Scientist: The target is the medium/long-chain acyl-CoA thioesterase YigI, from Pseudomonadota.

Target sequence: MSQNAREADTALLEPLDRLRFELDHPPFHQFLRPEPVSVDAEAGSVVIRLPFRPEFARIPDRPDYHGGVIAAFIDITAHAAAAVKAGRMAPTVDLRIDYMRVASGSALIGRGTVQRMGRTLAVVDVEITTEGDGRQIALGRGVLSVRSD

Starting minibinder: MSKKTLDSAKIYIMKEKKGNKVELIYYMFADSSGGGPVKRSEYFVLESESDSLEITDEELEEIKKDILERLKEAFGDVDEDKIKIKVVPPKKSR

Predicted starting complex, target first:
């Protein structure tokens, strides 16, 4: 649809709706189905939940998350933090990931925090933990473009 | 086939000037229950019939009808009390 080809300007929406839009709008996110938990748009901080699904497993019949799924979740968490704070799309420039532990069966919690937002770039830290016990699964550092033009 | 039940919907409605046209934009957020993946948000950009950035009461009623039709297509029967509509003030030129 031509309506969906246009870059969205979400700055006038309430912060949680900005986060919902960022999580729902990209077609790829319909595969992942991340869930918004909370947002602080001024701080550039988001909390996002990723429910486990068998399609995310790296080994048949075991609920161990594939590292690519964790990487995708880190990317969307970093992007969402930057985009909600900027009020516009924030394409990823660079992403560094440290995998700490295997995650099995639990939903994951992604916490993204903008550490710096300048005129052209944002730096975002991401932590992935298991829901419930808070065990650290992965850490990410994203650099995202926040140019207005 | 089973239909998902609409639990709530929030719609932002706004007009923006784009070149020499005025565009009418919906940002729609829907929560539902029952089966499968649900697209929770969607937006539409439509050409406004008016040059005004203001949304009149008559326009709002037509917009509400359009929104209800779209929700009924996706969810079937829809309780209108579950729909919240917010008209966003237009951006002013500097």
């Amino acid at each position: 649809m031509s309506q969906n080809a246009r870059e969205a300007d979400t700055a006038l929406l309430e912060p949680l709706d900005r986060l919902r839009f960022e999580l729902d709008h990209p077609p790829f996110h319909q595969f992942l189905r991340p869930e918004p938990v909370s947002v602080d748009a001024e701080a550039g901080s988001v909390v996002i939940r990723l429910p486990f699904r068998p399609e995310f497993a790296r080994i048949p019949d075991r609920p161990d998350y594939h590292g690519g799924v964790i990487a995708a979740f880190i990317d969307i968490t970093a992007h969402a933090a930057a985009a909600v704070k900027a009020g516009r799309m924030a394409p990823t420039v660079d992403l560094r990931i440290d995998y700490m532990r295997v995650a099995s069966g639990s939903a994951l919690i992604g916490r993204g925090t903008v550490q710096r937002m300048g005129r052209t770039l944002a730096v975002v830290d991401v932590e992935i933990t298991t829901e419930g016990d808070g065990r650290q699964i992965a850490l990410g550092r994203g650099v995202l473009s926040v140019r207005s033009d | 086939m089973s239909k998902k039940t609409l639990d709530s919907a929030k719609i932002y409605i706004m007009k923006e000037k784009k070149g020499n046209k005025v565009e009418l934009i919906y940002y729609m957020f829907a929560d539902s229950s029952g089966g499968g993946p649900v697209k929770r948000s969607e937006y539409f950009v439509l050409e406004s019939e008016s040059d005004s950035l203001e949304i009149t009461d008559e326009e709002l009623e037509e917009i509400k009808k359009d929104i209800l039709e779209r929700l009924k297509e996706a969810f079937g029967d829809v309780d209108e009390d579950k729909i919240k509509i917010k008209v966003v003030p237009p951006k002013k030129s500097r």

Colleague: Every structure and binding outcome here is a computed prediction, with no measured affinity behind it.

Scientist: The first step mutates the binder's proline 37 to glutamate. What happens?

Colleague: Computed binding is essentially unchanged. Neither side chain makes a lasting contact with the target from this loop, so the starting design remains the template.

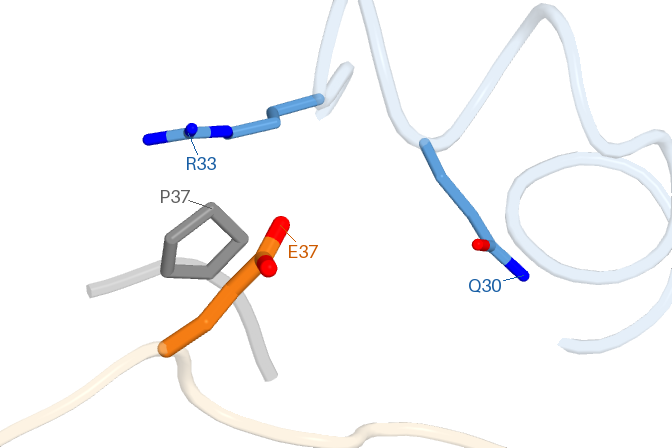
Proline 37 to glutamate near the target's Gln30 and Arg33, with the old side chain in gray, the new one in orange and target residues in blue. Here and below, any dashes link polar atoms that lie close in one sampled model; only those that persist from model to model count as bonds in the text.

Scientist: What about glutamate 16 to arginine, in the binder's first strand?

Colleague: That comes out ahead in the prediction and becomes the template. Glu16 forms a salt bridge with the target's Arg6 but sits near its like-charged Asp9. Arg16 instead lies against the target's Glu7, pairing with its charge and hydrogen bonding to its backbone. The binder's Lys18 also switches from Arg6 to Glu7, though the binder's Glu23 loses its bridge to Arg6. A positive charge probably suits this acidic stretch better.

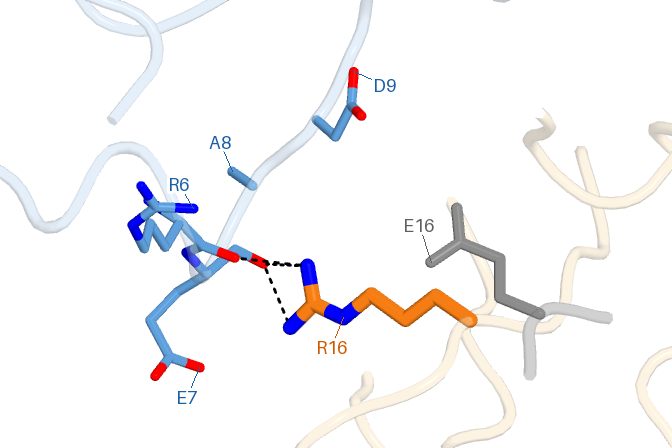
Glutamate 16 to arginine, with the target's Arg6, Glu7 and Asp9.

Scientist: And lysine 39 to arginine, in the third strand?

Colleague: The prediction is about level, so the template stays. Lys39 only grazes the target, whereas Arg39 bridges to the target's Asp24, rests on its Pro36 and hydrogen bonds to its Pro34 backbone. However, it also approaches the target's positive Arg20, and the binder's Ser41 loses a backbone hydrogen bond to Asp24. The gains and costs may cancel.

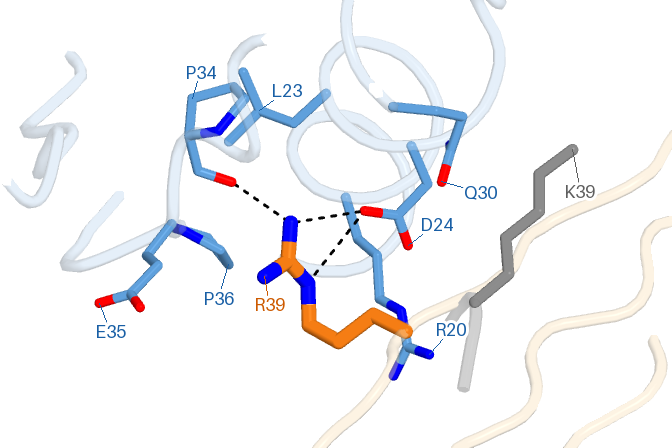
Lysine 39 to arginine, with the target's Arg20, Asp24, Pro34 and Pro36.

Scientist: Further along that strand, what does tyrosine 43 to arginine do?

Colleague: Computed binding goes up, and Arg43 joins the template. The tyrosine lies against the target's Phe21 and His25. Arginine keeps the Phe21 contact and adds a salt bridge to the target's Asp9, which the binder's Arg16 and Tyr27 now engage too, while Lys18 lets go of the target's Glu7. Arginine's long chain and charged tip seem to suit a site with both an aromatic ring and an acid.

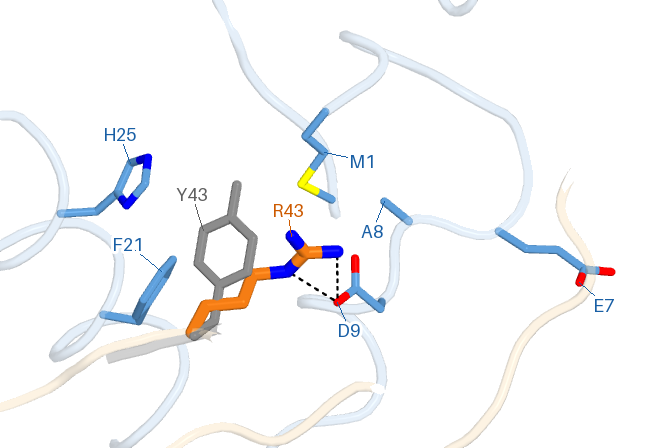
Tyrosine 43 to arginine, with the target's Asp9, Phe21 and His25.

Scientist: How does lysine 39 to glutamine fare?

Colleague: It falls behind in the prediction and is dropped. Both residues merely brush the target's Asp24, and the binder's Pro37 loses contact with the target's Arg33. The contacts explain little, though losing a positive charge near Asp24 may matter.

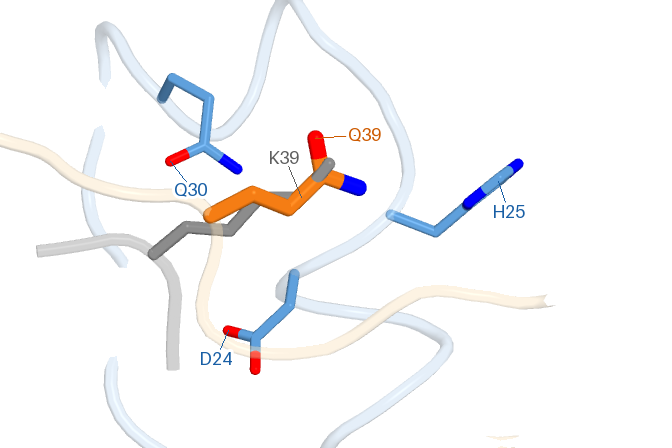
Lysine 39 to glutamine, with the target's Asp24, His25 and Gln30.

Scientist: Suppose we combine lysine 10 to aspartate, tyrosine 27 to methionine and glutamate 42 to aspartate.

Colleague: That is predicted to destabilize the complex severely, so the template stands. No reliable binding arrangement emerges, leaving only the old contacts to reason from. The binder's Lys10 pairs with the target's Asp17, which an aspartate could repel. Tyr27, in the second strand, lies across the target's Asp9, Thr10, Leu13 and Phe21, while the binder's Glu42 hardly reaches the target. The lost charge pair and ring are both suspects, but neither is isolated.

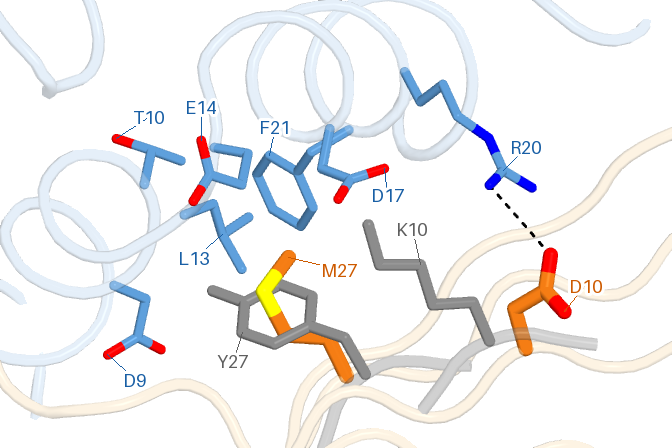
Tyrosine 27 to methionine and lysine 10 to aspartate, with the target's Asp9, Leu13, Asp17 and Phe21.

Scientist: What about tyrosine 27 to methionine with phenylalanine 29 to tyrosine and aspartate 31 to serine?

Colleague: Computed binding drops sharply, again with no trustworthy placement, and none is kept. In the template, Phe29 covers the target's Leu13, Asp17, Arg20 and Phe21, and Asp31 pairs with that Arg20. This step adds a hydroxyl at a packed site and removes a salt bridge. Both this set and the previous one contain Met27, which is suggestive but does not single it out.

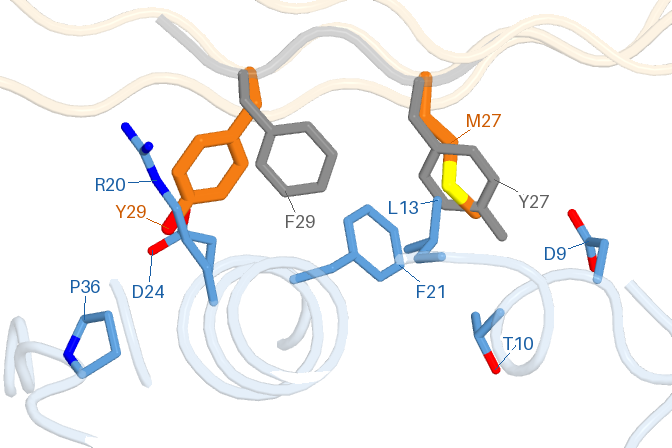
Tyrosine 27 to methionine and phenylalanine 29 to tyrosine, laid onto the template's pose, with the target's Leu13, Arg20 and Phe21.

Scientist: And arginine 43 to aspartate on its own?

Colleague: It comes out far behind in the prediction, so Arg43 stays. The bridge to the target's Asp9 and the packing against its Phe21 both vanish, and Asp43 only skims the target's Ser2 and His25. The binder's Met14 also leaves the target's Leu12. A short, negative side chain appears wrong in both reach and charge.

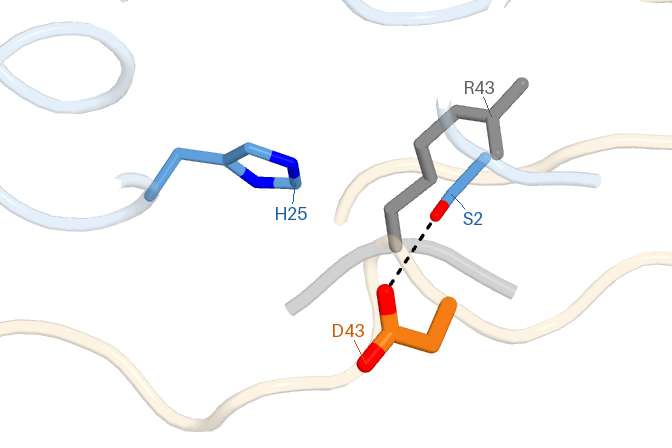
Arginine 43 to aspartate, with the old binder laid onto the new pose and the target's Ser2 and His25 drawn.

Scientist: What happens with methionine 14 to tryptophan, arginine 43 to phenylalanine and lysine 86 to glutamate?

Colleague: Computed binding goes down a long way, and the template is unchanged. Trp14 touches the target's Leu12, as methionine does. Phe43 lies against the target's Ala8, Phe21 and His25 but cannot pair with its Asp9, which the binder's Arg16 and Tyr27 also release. In the fourth strand, Glu86 replaces a salt bridge to the target's Glu14 with a meeting of like charges. The lost charge pairs are a plausible cause, though the mutations cannot be separated.

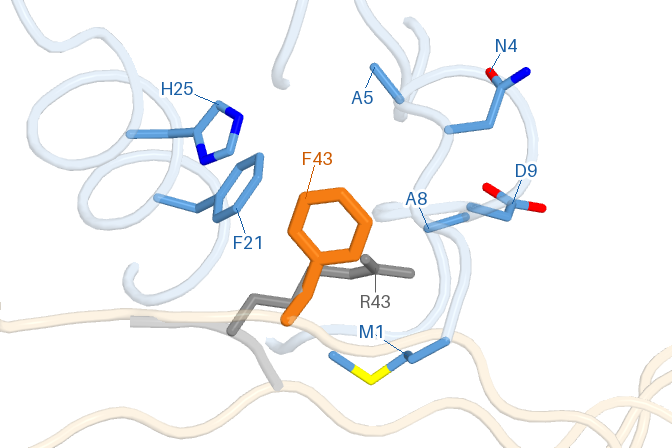
Arginine 43 to phenylalanine, with the target's Ala8, Asp9, Phe21 and His25.

Scientist: How about lysine 39 to arginine, arginine 40 to lysine and serine 41 to alanine together?

Colleague: These are predicted to stabilize the complex, and all enter the template. Arg39 bridges to the target's Asp24 and hydrogen bonds with its Gln30 and Pro34. Position 40 stays peripheral. Ala41 gives up serine's hydrogen bonds to Asp24, but nestles against the target's Phe21, Asp24 and His25, with a backbone hydrogen bond to His25. Arg39 alone makes no clear difference, so the gain seems to need at least one companion, perhaps the small, nonpolar alanine.

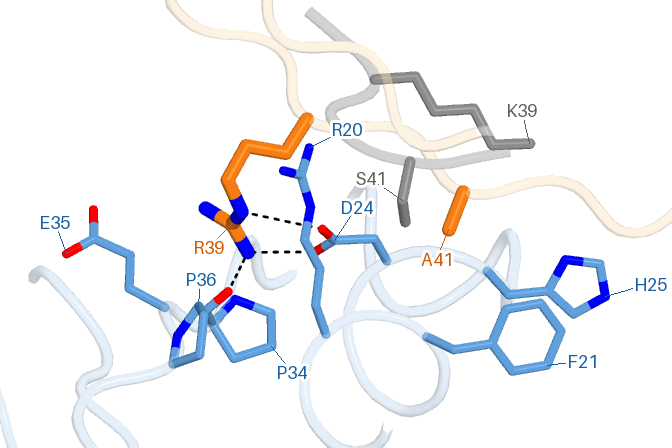
Serine 41 to alanine and lysine 39 to arginine, with the target's Phe21, Asp24, His25 and Pro34.

Scientist: What follows from aspartate 31 to glutamine, arginine 39 to glutamine, alanine 41 to arginine and lysine 91 to glutamate?

Colleague: A large loss in computed binding, with no dependable model of the complex, so all are discarded. The glutamines remove the charges that pair with the target's Arg20 and Asp24. Arginine may be too bulky for Ala41's snug site, and Lys91, in a loop, had rested on the target's Leu12. Any of these could contribute.

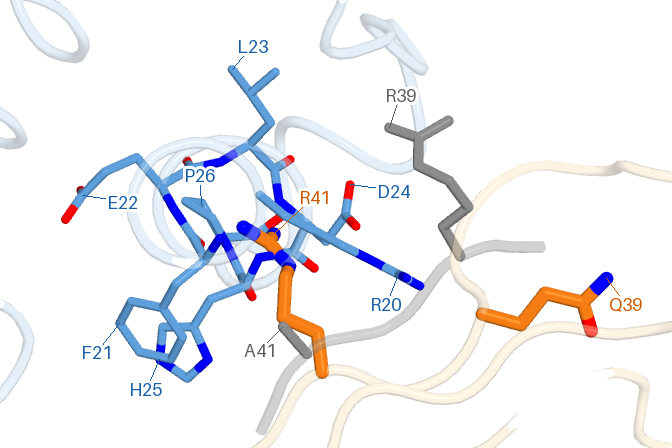
Alanine 41 to arginine and arginine 39 to glutamine, laid onto the template's pose, with the target's Arg20, Phe21, Asp24 and His25.

Scientist: What does tyrosine 27 to phenylalanine do?

Colleague: The prediction hardly moves, and the template keeps tyrosine. Phenylalanine loses the hydrogen bond to the target's Asp9 but still covers its Asp9, Thr10, Leu13 and Phe21. The hydroxyl therefore looks dispensable while the ring remains.

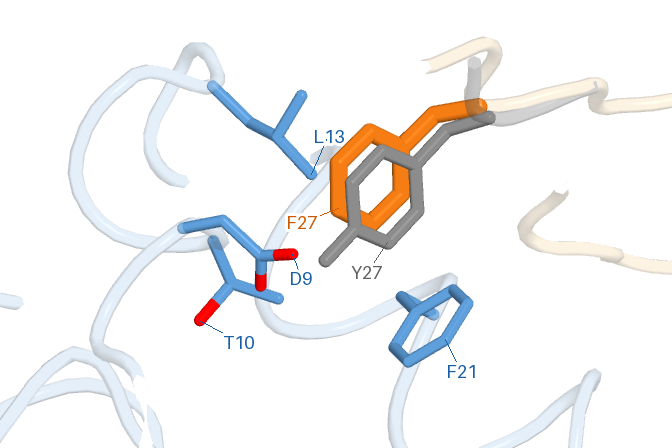
Tyrosine 27 to phenylalanine, with the target's Asp9, Thr10, Leu13 and Phe21.

Scientist: And that same mutation with methionine 14 to phenylalanine, alanine 30 to serine and valine 38 to threonine?

Colleague: This set comes out ahead in the prediction and becomes the template. In the first strand, Phe14 keeps methionine's contact with the target's Leu12 and extends onto its Asp9. Phe27 packs as before, Ser30 retains a backbone hydrogen bond to the target's Arg20, and Thr38 loses a faint touch on the target's Gln30. Since Phe27 alone is neutral, the broader packing of Phe14 is a reasonable but unproven explanation.

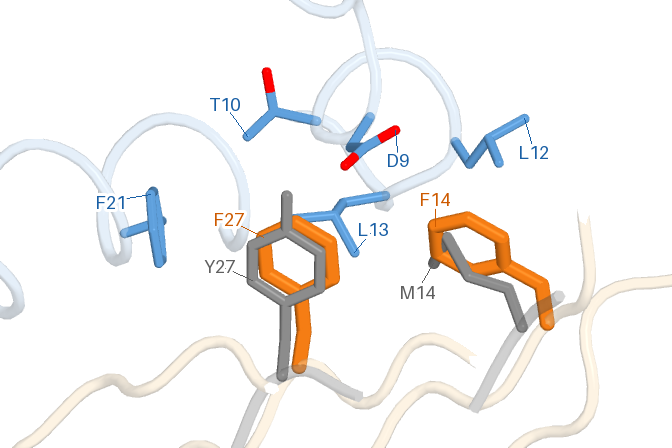
Tyrosine 27 to phenylalanine and methionine 14 to phenylalanine, with the target's Asp9, Leu12, Leu13 and Phe21.

Scientist: What about serine 48 to alanine?

Colleague: Computed binding holds steady, and Ser48 stays. This loop position makes no persistent target contact either way. The binder's Val88 picks up contact with the target's Leu12, to no evident benefit.

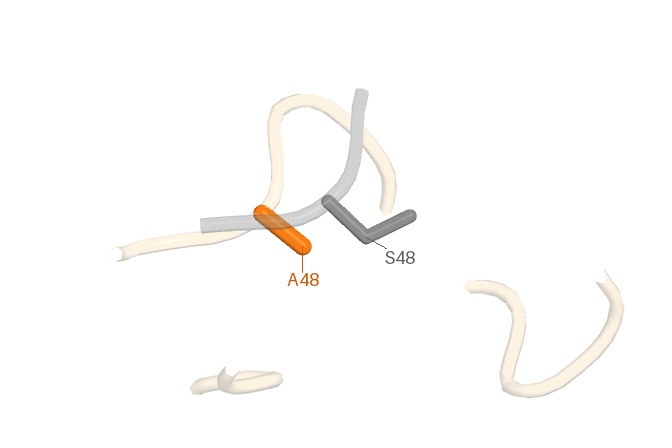
Serine 48 to alanine, with no target residue near enough to draw.

Scientist: And serine 48 to alanine with lysine 84 to glutamate and lysine 92 to serine?

Colleague: They come out even in the prediction and are not kept. None engages the target before or after, which probably explains why even a charge reversal is tolerated.

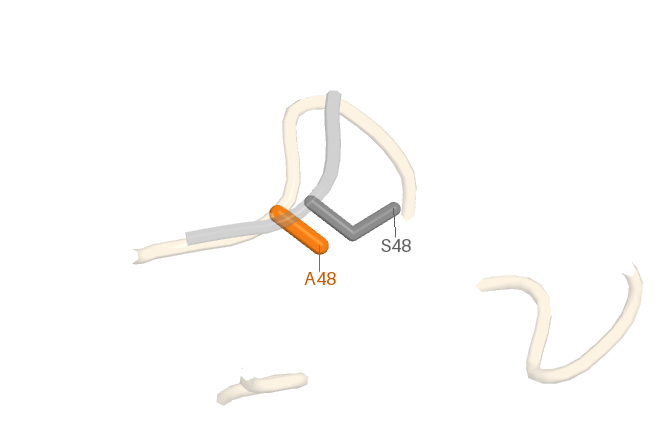
Serine 48 to alanine in the combined variant, with no target residue within drawing range.

Scientist: How does isoleucine 25 to valine compare?

Colleague: There is no clear predicted change, so Ile25 remains. Both side chains only graze the target's Asp9 from the second strand, so trimming a carbon alters little.

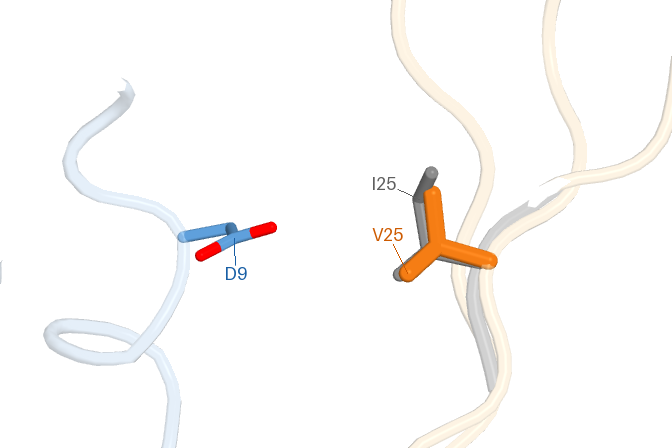
Isoleucine 25 to valine, with the target's Asp9.

Scientist: Which design is best overall?

Colleague: The current template, which comes out far ahead of the start in the prediction and has a confidently modelled interface. It carries Phe14, Arg16, Phe27, Ser30, Thr38, Arg39, Lys40, Ala41 and Arg43.

Final sequence: MSKKTLDSAKIYIFKRKKGNKVELIYFMFSDSSGGGPTRKAERFVLESESDSLEITDEELEEIKKDILERLKEAFGDVDEDKIKIKVVPPKKSR

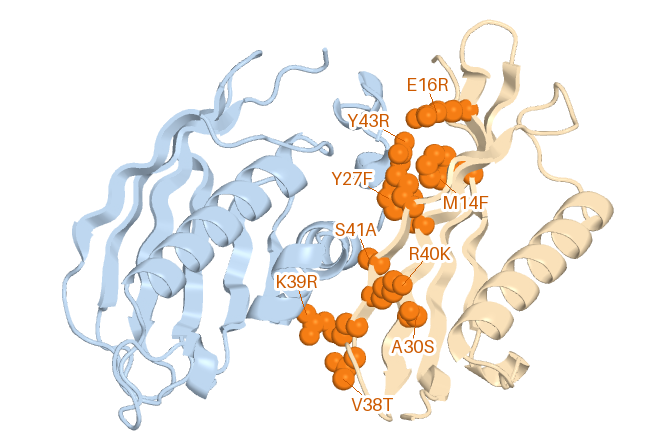
The whole final complex, with the target in pale blue, the binder in pale orange and side chains that differ from the start as orange spheres.

Scientist: So what does this target want from a binder?

Colleague: The predictions favor a sheet with an aromatic center and well-matched charges around it. The binder's Tyr12, Phe27 and Phe29 cover the target's Leu13, with the two phenylalanines also on its Phe21, while the binder's Phe14 meets its Leu12. Tyrosine serves about as well at 27.

The clearest single gains come from arginines at binder positions 16 and 43, facing the target's Glu7 and Asp9. The best model also pairs the binder's Lys10, Lys18, Arg39 and Lys86 with the target's Asp17, Glu7, Asp24 and Glu14, respectively, and the binder's Asp31 with the target's Arg20. Alanine fits at binder position 41, though its support comes from a combined step.

The predictions argue against aspartate at binder position 43 and glutamine at 39. Less certainly, because they appear only in combinations, avoid acids at 10 and 86, methionine at 27, a neutral residue at 31 and bulk at 41. Mutations away from the interface offer little predicted gain.